Interviewer: The target is a gammaproteobacterial 7-methyl-GTP pyrophosphatase: MSENLILASTSAYRVKLLAQLGIPFEQAAPDYTEITVANESPEQRSRRLAEGKAGSINLSVQSDDIILGSDQVAHMADGTLLHKPGGFDAAREQLLRCSGQWVSFTTGICLRSHSDTMVVDSETFRIRFRPLTETIIESYLRRDQPYDCAGSLKAEGLGITLIGETDGRDINTLYGLPLMLLSDYLINLNILL

The starting design is a 63-residue minibinder: MITHLEVDLPDRRIVINRFPGYNGKGDYYIAVVRLLNPDGTVAKIRLVPRQPTVEEALRKALR

Predicted complex (target, then binder):
Amino acid sequence: MSENLILASTSAYRVKLLAQLGIPFEQAAPDYTEITVANESPEQRSRRLAEGKAGSINLSVQSDDIILGSDQVAHMADGTLLHKPGGFDAAREQLLRCSGQWVSFTTGICLRSHSDTMVVDSETFRIRFRPLTETIIESYLRRDQPYDCAGSLKAEGLGITLIGETDGRDINTLYGLPLMLLSDYLINLNILL
Amino acid sequence: MITHLEVDLPDRRIVINRFPGYNGKGDYYIAVVRLLNPDGTVAKIRLVPRQPTVEEALRKALR
Repeated sequence: MSENLILASTSAYRVKLLAQLGIPFEQAAPDYTEITVANESPEQRSRRLAEGKAGSINLSVQSDDIILGSDQVAHMADGTLLHKPGGFDAAREQLLRCSGQWVSFTTGICLRSHSDTMVVDSETFRIRFRPLTETIIESYLRRDQPYDCAGSLKAEGLGITLIGETDGRDINTLYGLPLMLLSDYLINLNILL
Repeated sequence: MITHLEVDLPDRRIVINRFPGYNGKGDYYIAVVRLLNPDGTVAKIRLVPRQPTVEEALRKALR
């Protein structure tokens, strides 16, 4: 294949996840302003932001490269978004709210050519938090410092200790990229396997 | 994944593949649509996201 895959993300987590597929790719920083849209579901938001990130990468008309954009939205069962907390106090309050609750991680992907979006899709992975005391939460936050993570959790590491149950086919969706779903599309494009 | 259907039309080439279902769900279908220029070269590649039936995947591939 002469096509090259370009990951439109600055996330080290997504680079690591995509690398598991064993195919070459380049990384490019998306140039996209994330705005809030009224009455947007978590699925709609994750897909819109994934498409916006992919669309911000400029390719020549001659390029056969394929751009991958992605975005993850953490949310409560009622659709309430769980934004990145930014600091200890906000993270503590967020985790107190999540204690004993199901939280959904909806991760959107977009594959795009130089001229058009080829596909936009999303997948959701749910976790149920253990009952959490303030002492447990504060101990976790001091150790893991997940302040740049929606839901105040780095599930691929120490954050697993806060999880009591999972629901979903692909835990990589929780980590930041729905690799099984992505693989379906890459196989169809003859890029993978 | 199994190639289920291939359709060649004057303006497009459609390939529909079947994928095994998960979590008690049935198999699903993804279509790749290569839209063609008048000279036969590929102008655009579009994918139809997961559909529950080949008929739905084809219907959307033909839009």

Where do they meet?

Designer: The binder's sheet lies against a target helix carrying Asp184, Tyr185 and Asn188, and pairs with the target strand at Met118. Binder loops reach toward target Asp121 and Arg169. All structures and binding changes here are computational predictions, not measurements. Each trial mutates the binder and is compared with the baseline, the best design so far.

Interviewer: In the binder's second strand, Asn17 hydrogen-bonds to target Asn188, and Phe19 rests against Asp184 and Asn188. Is Asn17Thr + Phe19Ile harmful or helpful?

Designer: Helpful, the model suggests, and the pair enters the baseline. Thr17 keeps the hydrogen bond, while Ile19 retains only Asp184. The contacts don't explain the gain, though both new residues are beta-branched and may suit a strand.

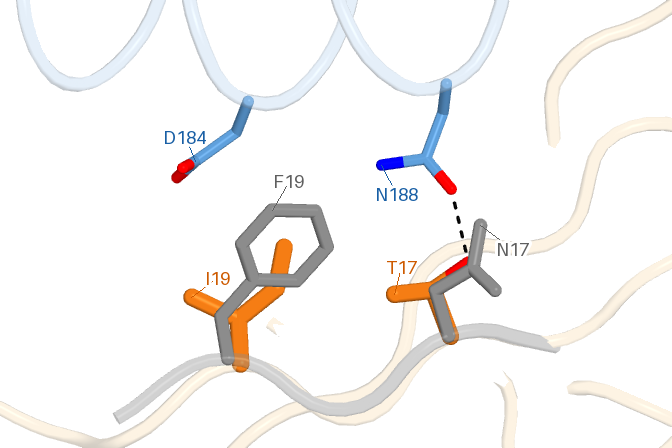
Asn17Thr + Phe19Ile beside target Asp184 and Asn188, with old side chains gray, new ones orange and target residues blue. These views use one predicted model apiece and draw its polar contacts as dashes; the discussion ignores those that don't recur across predictions.

Interviewer: Met1, at the binder's tip, touches target Asp184 and Ile187, and Thr17 holds Asn188. Gain, loss or no change from Met1Ser + Thr17Leu?

Designer: A large predicted loss, with no reliable placement of the binder. Serine offers little nonpolar surface and leucine's side chain cannot hydrogen-bond, so either could be responsible.

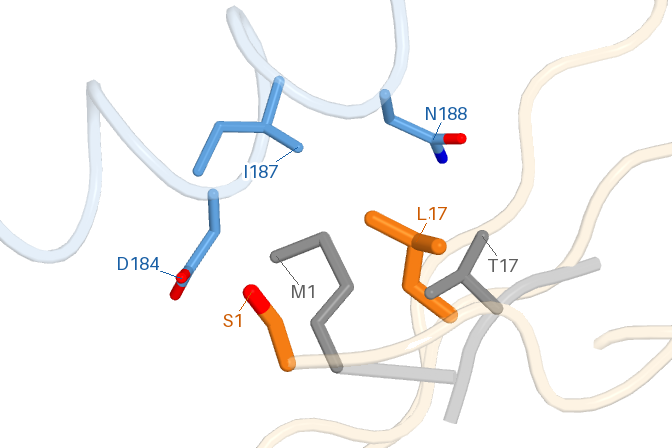
Met1Ser + Thr17Leu near target Asp184, Ile187 and Asn188.

Interviewer: In the binder's loops, Asn23 grazes target Gly168 and Arg169, and Pro49 leans on Val119. Is binding diminished in the Asn23Thr + Pro49Ala variant?

Designer: No, it is predicted to be enhanced, and both mutations stay. Thr23 makes no lasting contact and Ala49 only skims the target. However, binder Tyr28 and Ile30 regain contact with target Asp184 and Asn188, respectively, so altered loops may let the sheet settle better.

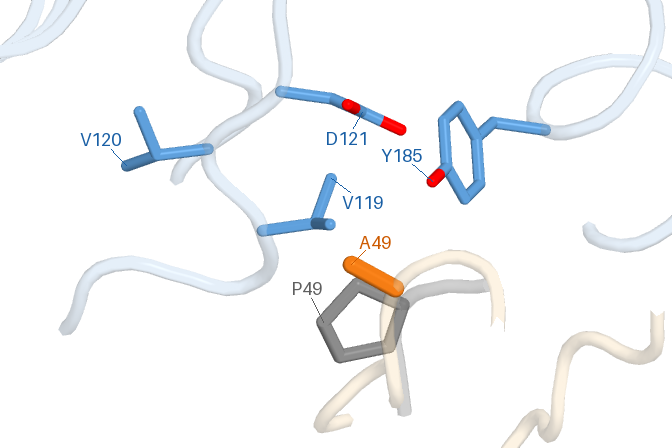
Pro49Ala beside target Val119, Val120, Asp121 and Tyr185.

Interviewer: Leu47, in the binder's fourth strand, pairs backbones with target Met118 and nestles among Met118, Val119, Tyr185 and Leu189. Ala49 is barely engaged. Does Leu47Glu + Ala49Glu make a weaker binder?

Designer: Yes, weaker in the model. Glu47 keeps the backbone bond but loses its packing against Met118, and Glu49 forms no salt bridge despite grazing the target's Arg47. Placing a charge in that hydrophobic patch is probably costly.

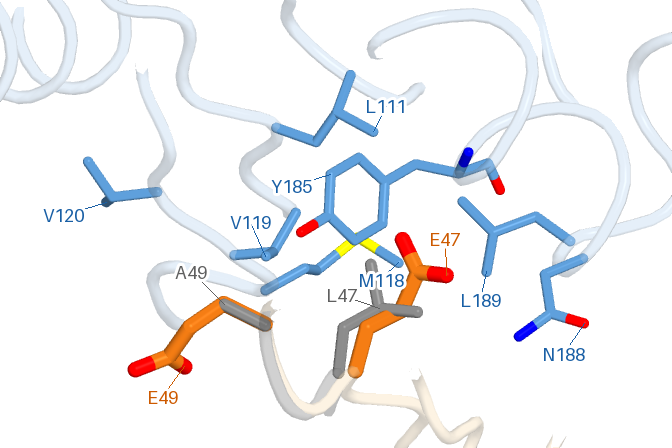
Leu47Glu + Ala49Glu near target Met118, Val119, Tyr185 and Leu189.

Interviewer: Tyr28, in the binder's third strand, hydrogen-bonds to target Asp184, and Lys44, in the fourth, forms a salt bridge with Asp116. Could Tyr28Phe + Lys44Pro weaken the interaction?

Designer: Yes, it is expected to. Phe28 has no stable contact, and Pro44 only brushes target His114. Both polar links disappear, and proline may also distort the strand, so the cost cannot be divided between them.

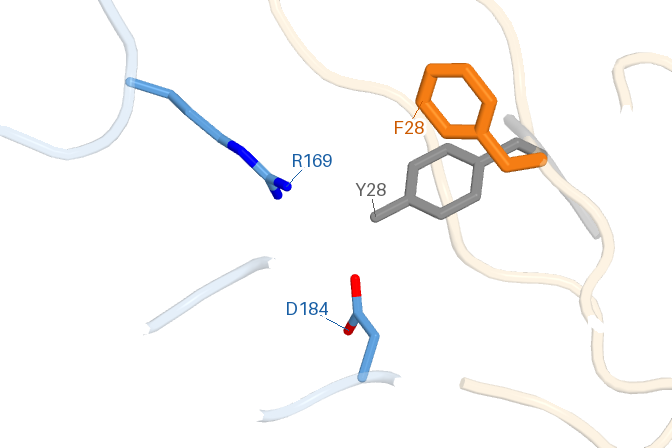
Tyr28Phe near target Arg169 and Asp184.

Interviewer: Binder Ile19 touches target Asp184, and Val32, in the third strand, touches Asn188. Is Ile19Val + Val32Phe harmful or helpful?

Designer: Harmful, by the prediction. Val19 still reaches Asp184, but Phe32 shifts to target Leu189, and binder Thr17 and Leu47 lose some packing. The bulky ring may nudge its neighbors out of place.

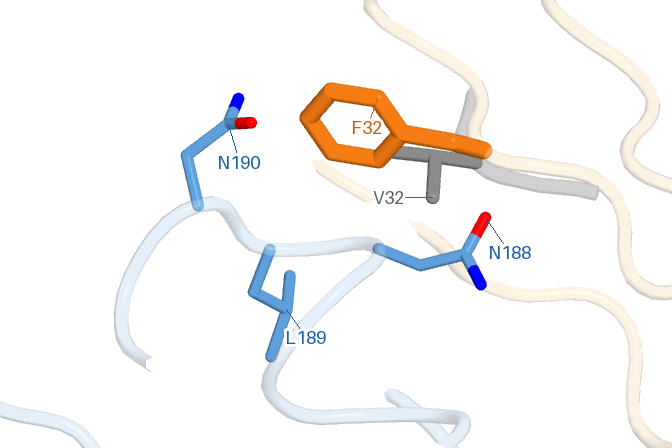
Val32Phe near target Asn188, Leu189 and Asn190.

Interviewer: The binder's loop residue Tyr22 lies against target Arg169, Val32 against Asn188, and Ile45, in the fourth strand, against Met118. Gain, loss or no change from Tyr22Asn + Val32Asn + Ile45Met?

Designer: A large computed loss. Asn32 makes hydrogen bonds to target Asn188, and Met45 adds Leu189, but Asn22 scarcely reaches Arg169, and packing loosens at binder Thr17, Tyr28 and Ile30. New hydrogen bonds may not repay the cost of taking polar groups out of water.

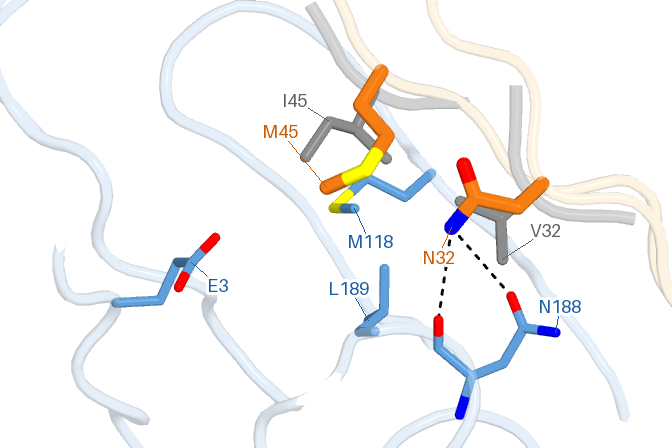
Val32Asn + Ile45Met near target Met118, Asn188 and Leu189.

Interviewer: Thr17 bonds to target Asn188, and Ile45 covers Met118. Is binding diminished in the Thr17His + Ile45Ala variant?

Designer: Yes, the model has it greatly diminished. His17 preserves the Asn188 contacts, whereas Ala45 hardly reaches Met118. Lost hydrophobic cover is the likelier cause, though histidine is not cleared.

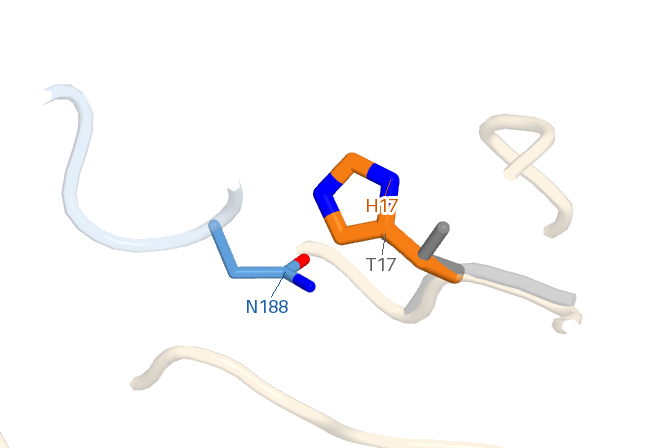
Thr17His beside target Asn188.

Interviewer: Met1 touches target Asp184 and Ile187, while Tyr28 bonds to Asp184. Does Met1Phe + Tyr28His make a weaker binder?

Designer: Yes, predicted to be weaker. Phe1 keeps both of methionine's partners, but His28 holds no steady contact. The shorter ring probably cannot reach the carboxylate as tyrosine's hydroxyl does.

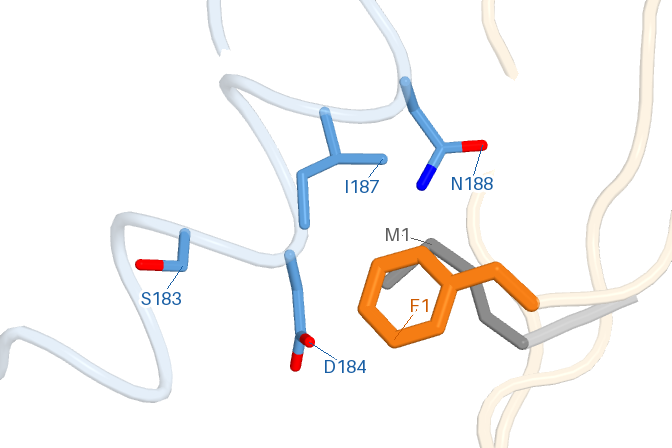
Met1Phe near target Ser183, Asp184, Ile187 and Asn188.

Interviewer: Tyr22 meets target Arg169, Ile45 meets Met118, and its neighbor Arg46 just grazes Met118. Could Tyr22His + Ile45Val + Arg46Lys weaken the interaction?

Designer: Yes, it likely does, according to the model. All three keep their partners, so the contacts give no clear reason. Smaller side chains at 22 and 45 may simply cover less surface.

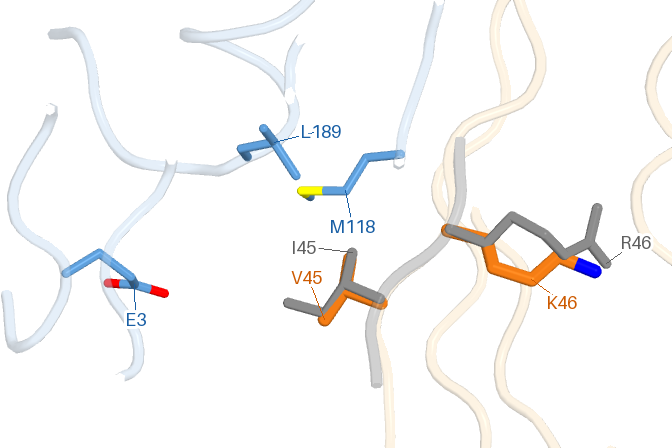
Ile45Val + Arg46Lys near target Glu3, Met118 and Leu189.

Interviewer: Back to Met1, against target Asp184 and Ile187, and Tyr28, bonded to Asp184. Is Met1Arg + Tyr28Phe harmful or helpful?

Designer: Very harmful, the prediction says. Arg1 finds no stable partner, despite the acidic Asp184, and Phe28 only brushes that residue. Losing a nonpolar contact and a hydrogen bond together plausibly loosens the grip on the helix.

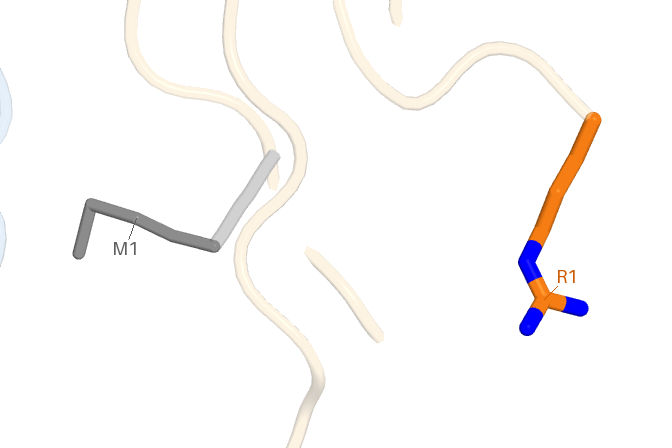
Met1Arg, with the earlier binder laid onto the new pose and no target residue close enough to draw.

Interviewer: Ile19 touches target Asp184. In the binder's third strand, Ile30 spans Asp184, Tyr185 and Asn188, and Arg34 skims the helix's end. Gain, loss or no change from Ile19Val + Ile30Glu + Arg34Asn?

Designer: A large predicted loss, and the model cannot place the binder with confidence. Glu30 is the main suspect, since it would put a negative charge in the middle of the interface beside Asp184.

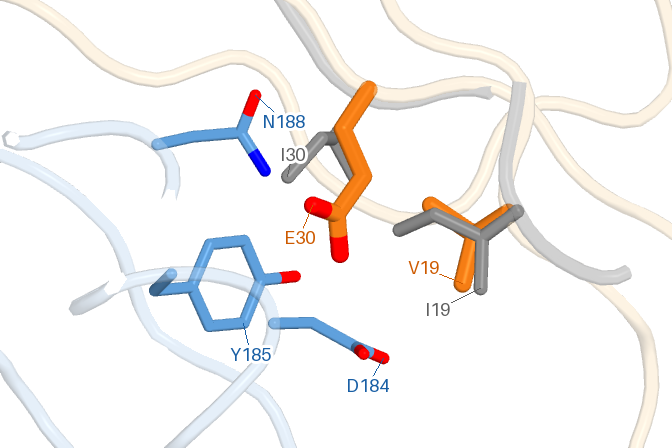
Ile19Val + Ile30Glu, laid onto the earlier design's pose, near target Asp184, Tyr185 and Asn188.

Interviewer: Ala49 touches little. Next to it in the loop, Arg50 forms a salt bridge with target Asp121, hydrogen-bonds to Ser122's backbone and to Tyr185, and rests on Leu181, though it sits near the like-charged Arg169. Is binding diminished in the Ala49Arg + Arg50Lys variant?

Designer: Yes, diminished in the model. Lys50 keeps the polar links but loses Leu181. Arg49 bonds to the backbone of target Val120, yet crowds the target's Arg47. Charge repulsion and lost packing could both contribute.

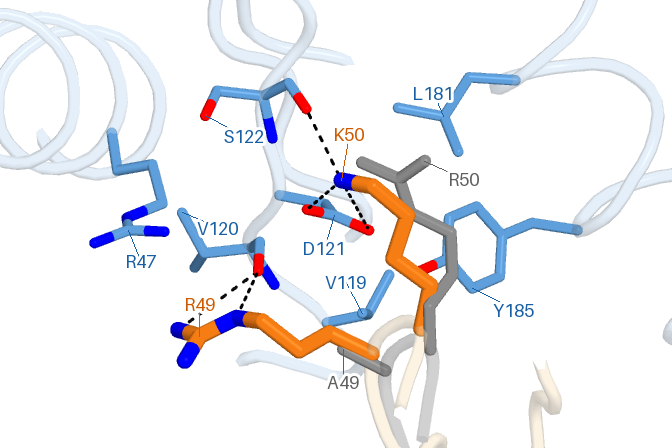
Ala49Arg + Arg50Lys near target Arg47, Val120, Asp121, Ser122 and Leu181.

Interviewer: Ile45 covers target Met118, and Arg50 has that network around Asp121. Does Ile45Val + Arg50Tyr make a weaker binder?

Designer: Yes, much weaker by prediction. Val45 still touches Met118. Tyr50 gives up Asp121 and Ser122 and bonds to target Arg169 and Asp184, while binder Tyr28 loses Asp184. The new tyrosine seems to displace an existing interaction as well as forfeiting the salt bridge.

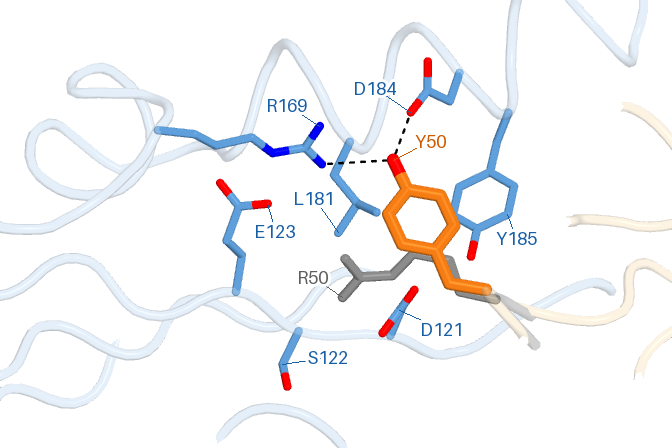
Arg50Tyr near target Asp121, Ser122, Arg169, Leu181 and Asp184.

Interviewer: Ile19 touches target Asp184, the loop residue Lys25 has no regular partner, and Leu47 occupies the hydrophobic patch. Could Ile19Val + Lys25Arg + Leu47Met weaken the interaction?

Designer: Unlikely; the model expects it to strengthen, and all three join the baseline. Val19 barely reaches Asp184, Arg25 stays unengaged, and Met47 keeps all of leucine's contacts. Flexible methionine may fit the patch better, but the contacts don't establish that. Val19 at least looks tolerable, which points toward its companion mutations in the earlier losses.

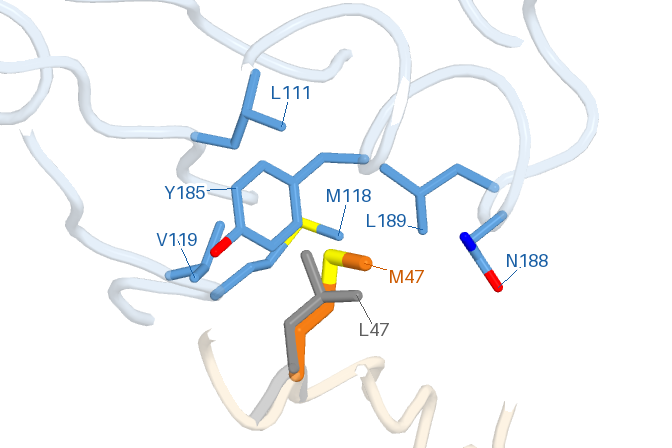
Leu47Met among target Met118, Val119, Tyr185 and Leu189.

Interviewer: Met47 now fills that patch and pairs with target Met118, while Arg50 holds Asp121. Is Met47Leu + Arg50Leu harmful or helpful?

Designer: Very harmful, the model indicates. Leu47 stays in the patch without the backbone bond, Leu50 barely meets the target, and binder Met1 loses its contacts. Binder Arg25 picks up Asp121, apparently without compensating. Leu47 served in earlier baselines, so removing Arg50 is probably the larger cost.

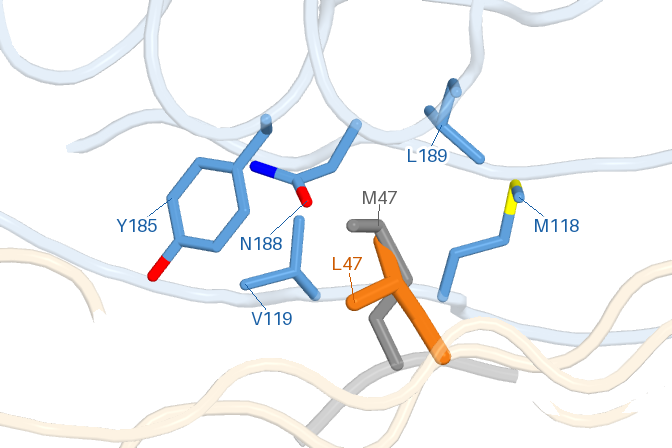
Met47Leu near target Met118, Val119, Tyr185 and Leu189.

Interviewer: Tyr22 lies against target Arg169, and Arg34 grazes Leu189 and Asn190. Gain, loss or no change from Tyr22Phe + Arg34Leu?

Designer: A predicted loss. Neither new residue keeps a steady contact. Binder Tyr28 gains a bond to Arg169, but Arg25 drifts near that same positive charge. Tyrosine's hydroxyl may help position the loop, although this pair doesn't isolate it.

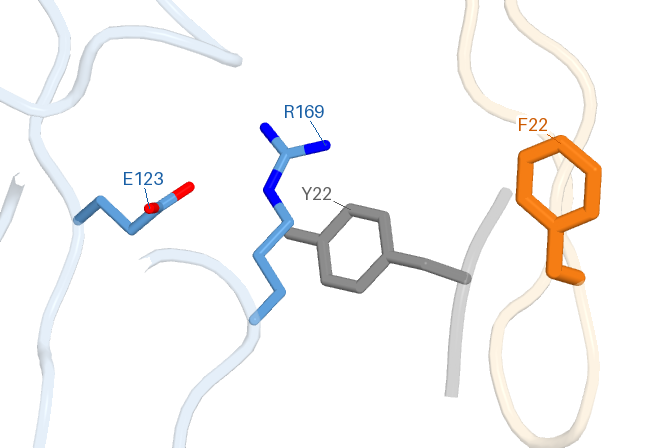
Tyr22Phe near target Glu123 and Arg169.

Interviewer: Val19 skims target Asp184, Ile45 covers Met118, and Met47 spans the patch out to Leu189. Is binding diminished in the Val19Asn + Ile45Met + Met47Val variant?

Designer: Yes, it is computed to be diminished. Asn19 makes only glancing contacts. Val47 keeps the backbone bond but loses Leu189, which binder Met45 and Val32 now touch. Valine may be too short to fill the patch, even with those neighbors helping.

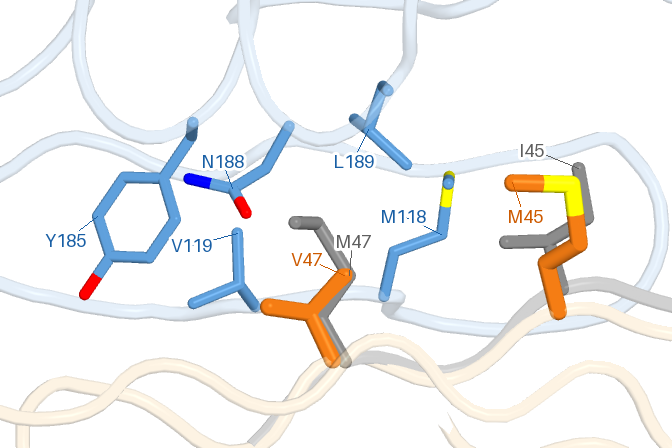
Ile45Met + Met47Val near target Met118, Val119, Tyr185 and Leu189.

Interviewer: Which design comes out best overall?

Designer: The one carrying Asn17Thr + Phe19Val + Asn23Thr + Lys25Arg + Leu47Met + Pro49Ala. It is predicted to bind far better than the start, with a confidently modelled interface. Its sequence is: MITHLEVDLPDRRIVITRVPGYTGRGDYYIAVVRLLNPDGTVAKIRMVARQPTVEEALRKALR

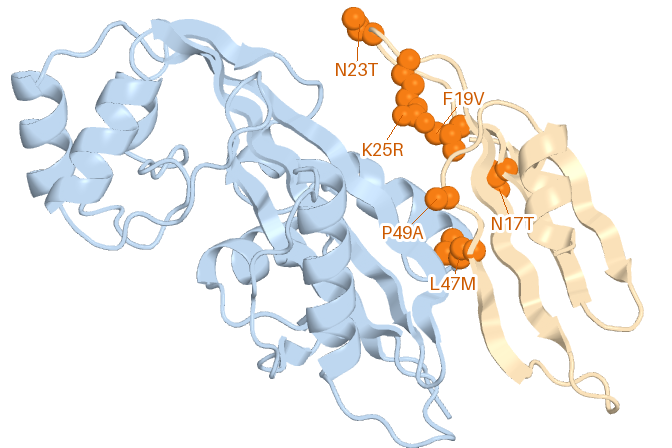
The final complex, with the target pale blue, the binder pale orange and side chains that differ from the start as orange spheres.

Interviewer: What does this target want from a binder?

Designer: Since mutations come in groups, single-position preferences are inferences. The predictions favor a binder strand paired with target Met118, with a long hydrophobic residue at 47, methionine or leucine, reaching Val119, Tyr185 and Leu189. Beside it, they favor Ile45 over Met118 and Lys44 facing Asp116.

Along the target helix, they favor nonpolar Met1, Ile30 and Val32, a compact branched residue at 19, and hydrogen bonds from Thr17 to Asn188 and Tyr28 to Asp184. In the loops, they favor Tyr22 against Arg169, a small residue at 49, and Arg50, which combines a salt bridge to Asp121 with packing against Leu181.

They disfavor acidic residues at binder positions 30 and 47, shrinking 45, enlarging 32, making 1 or 32 polar, and replacing either contacting tyrosine or Arg50, even with a close chemical relative.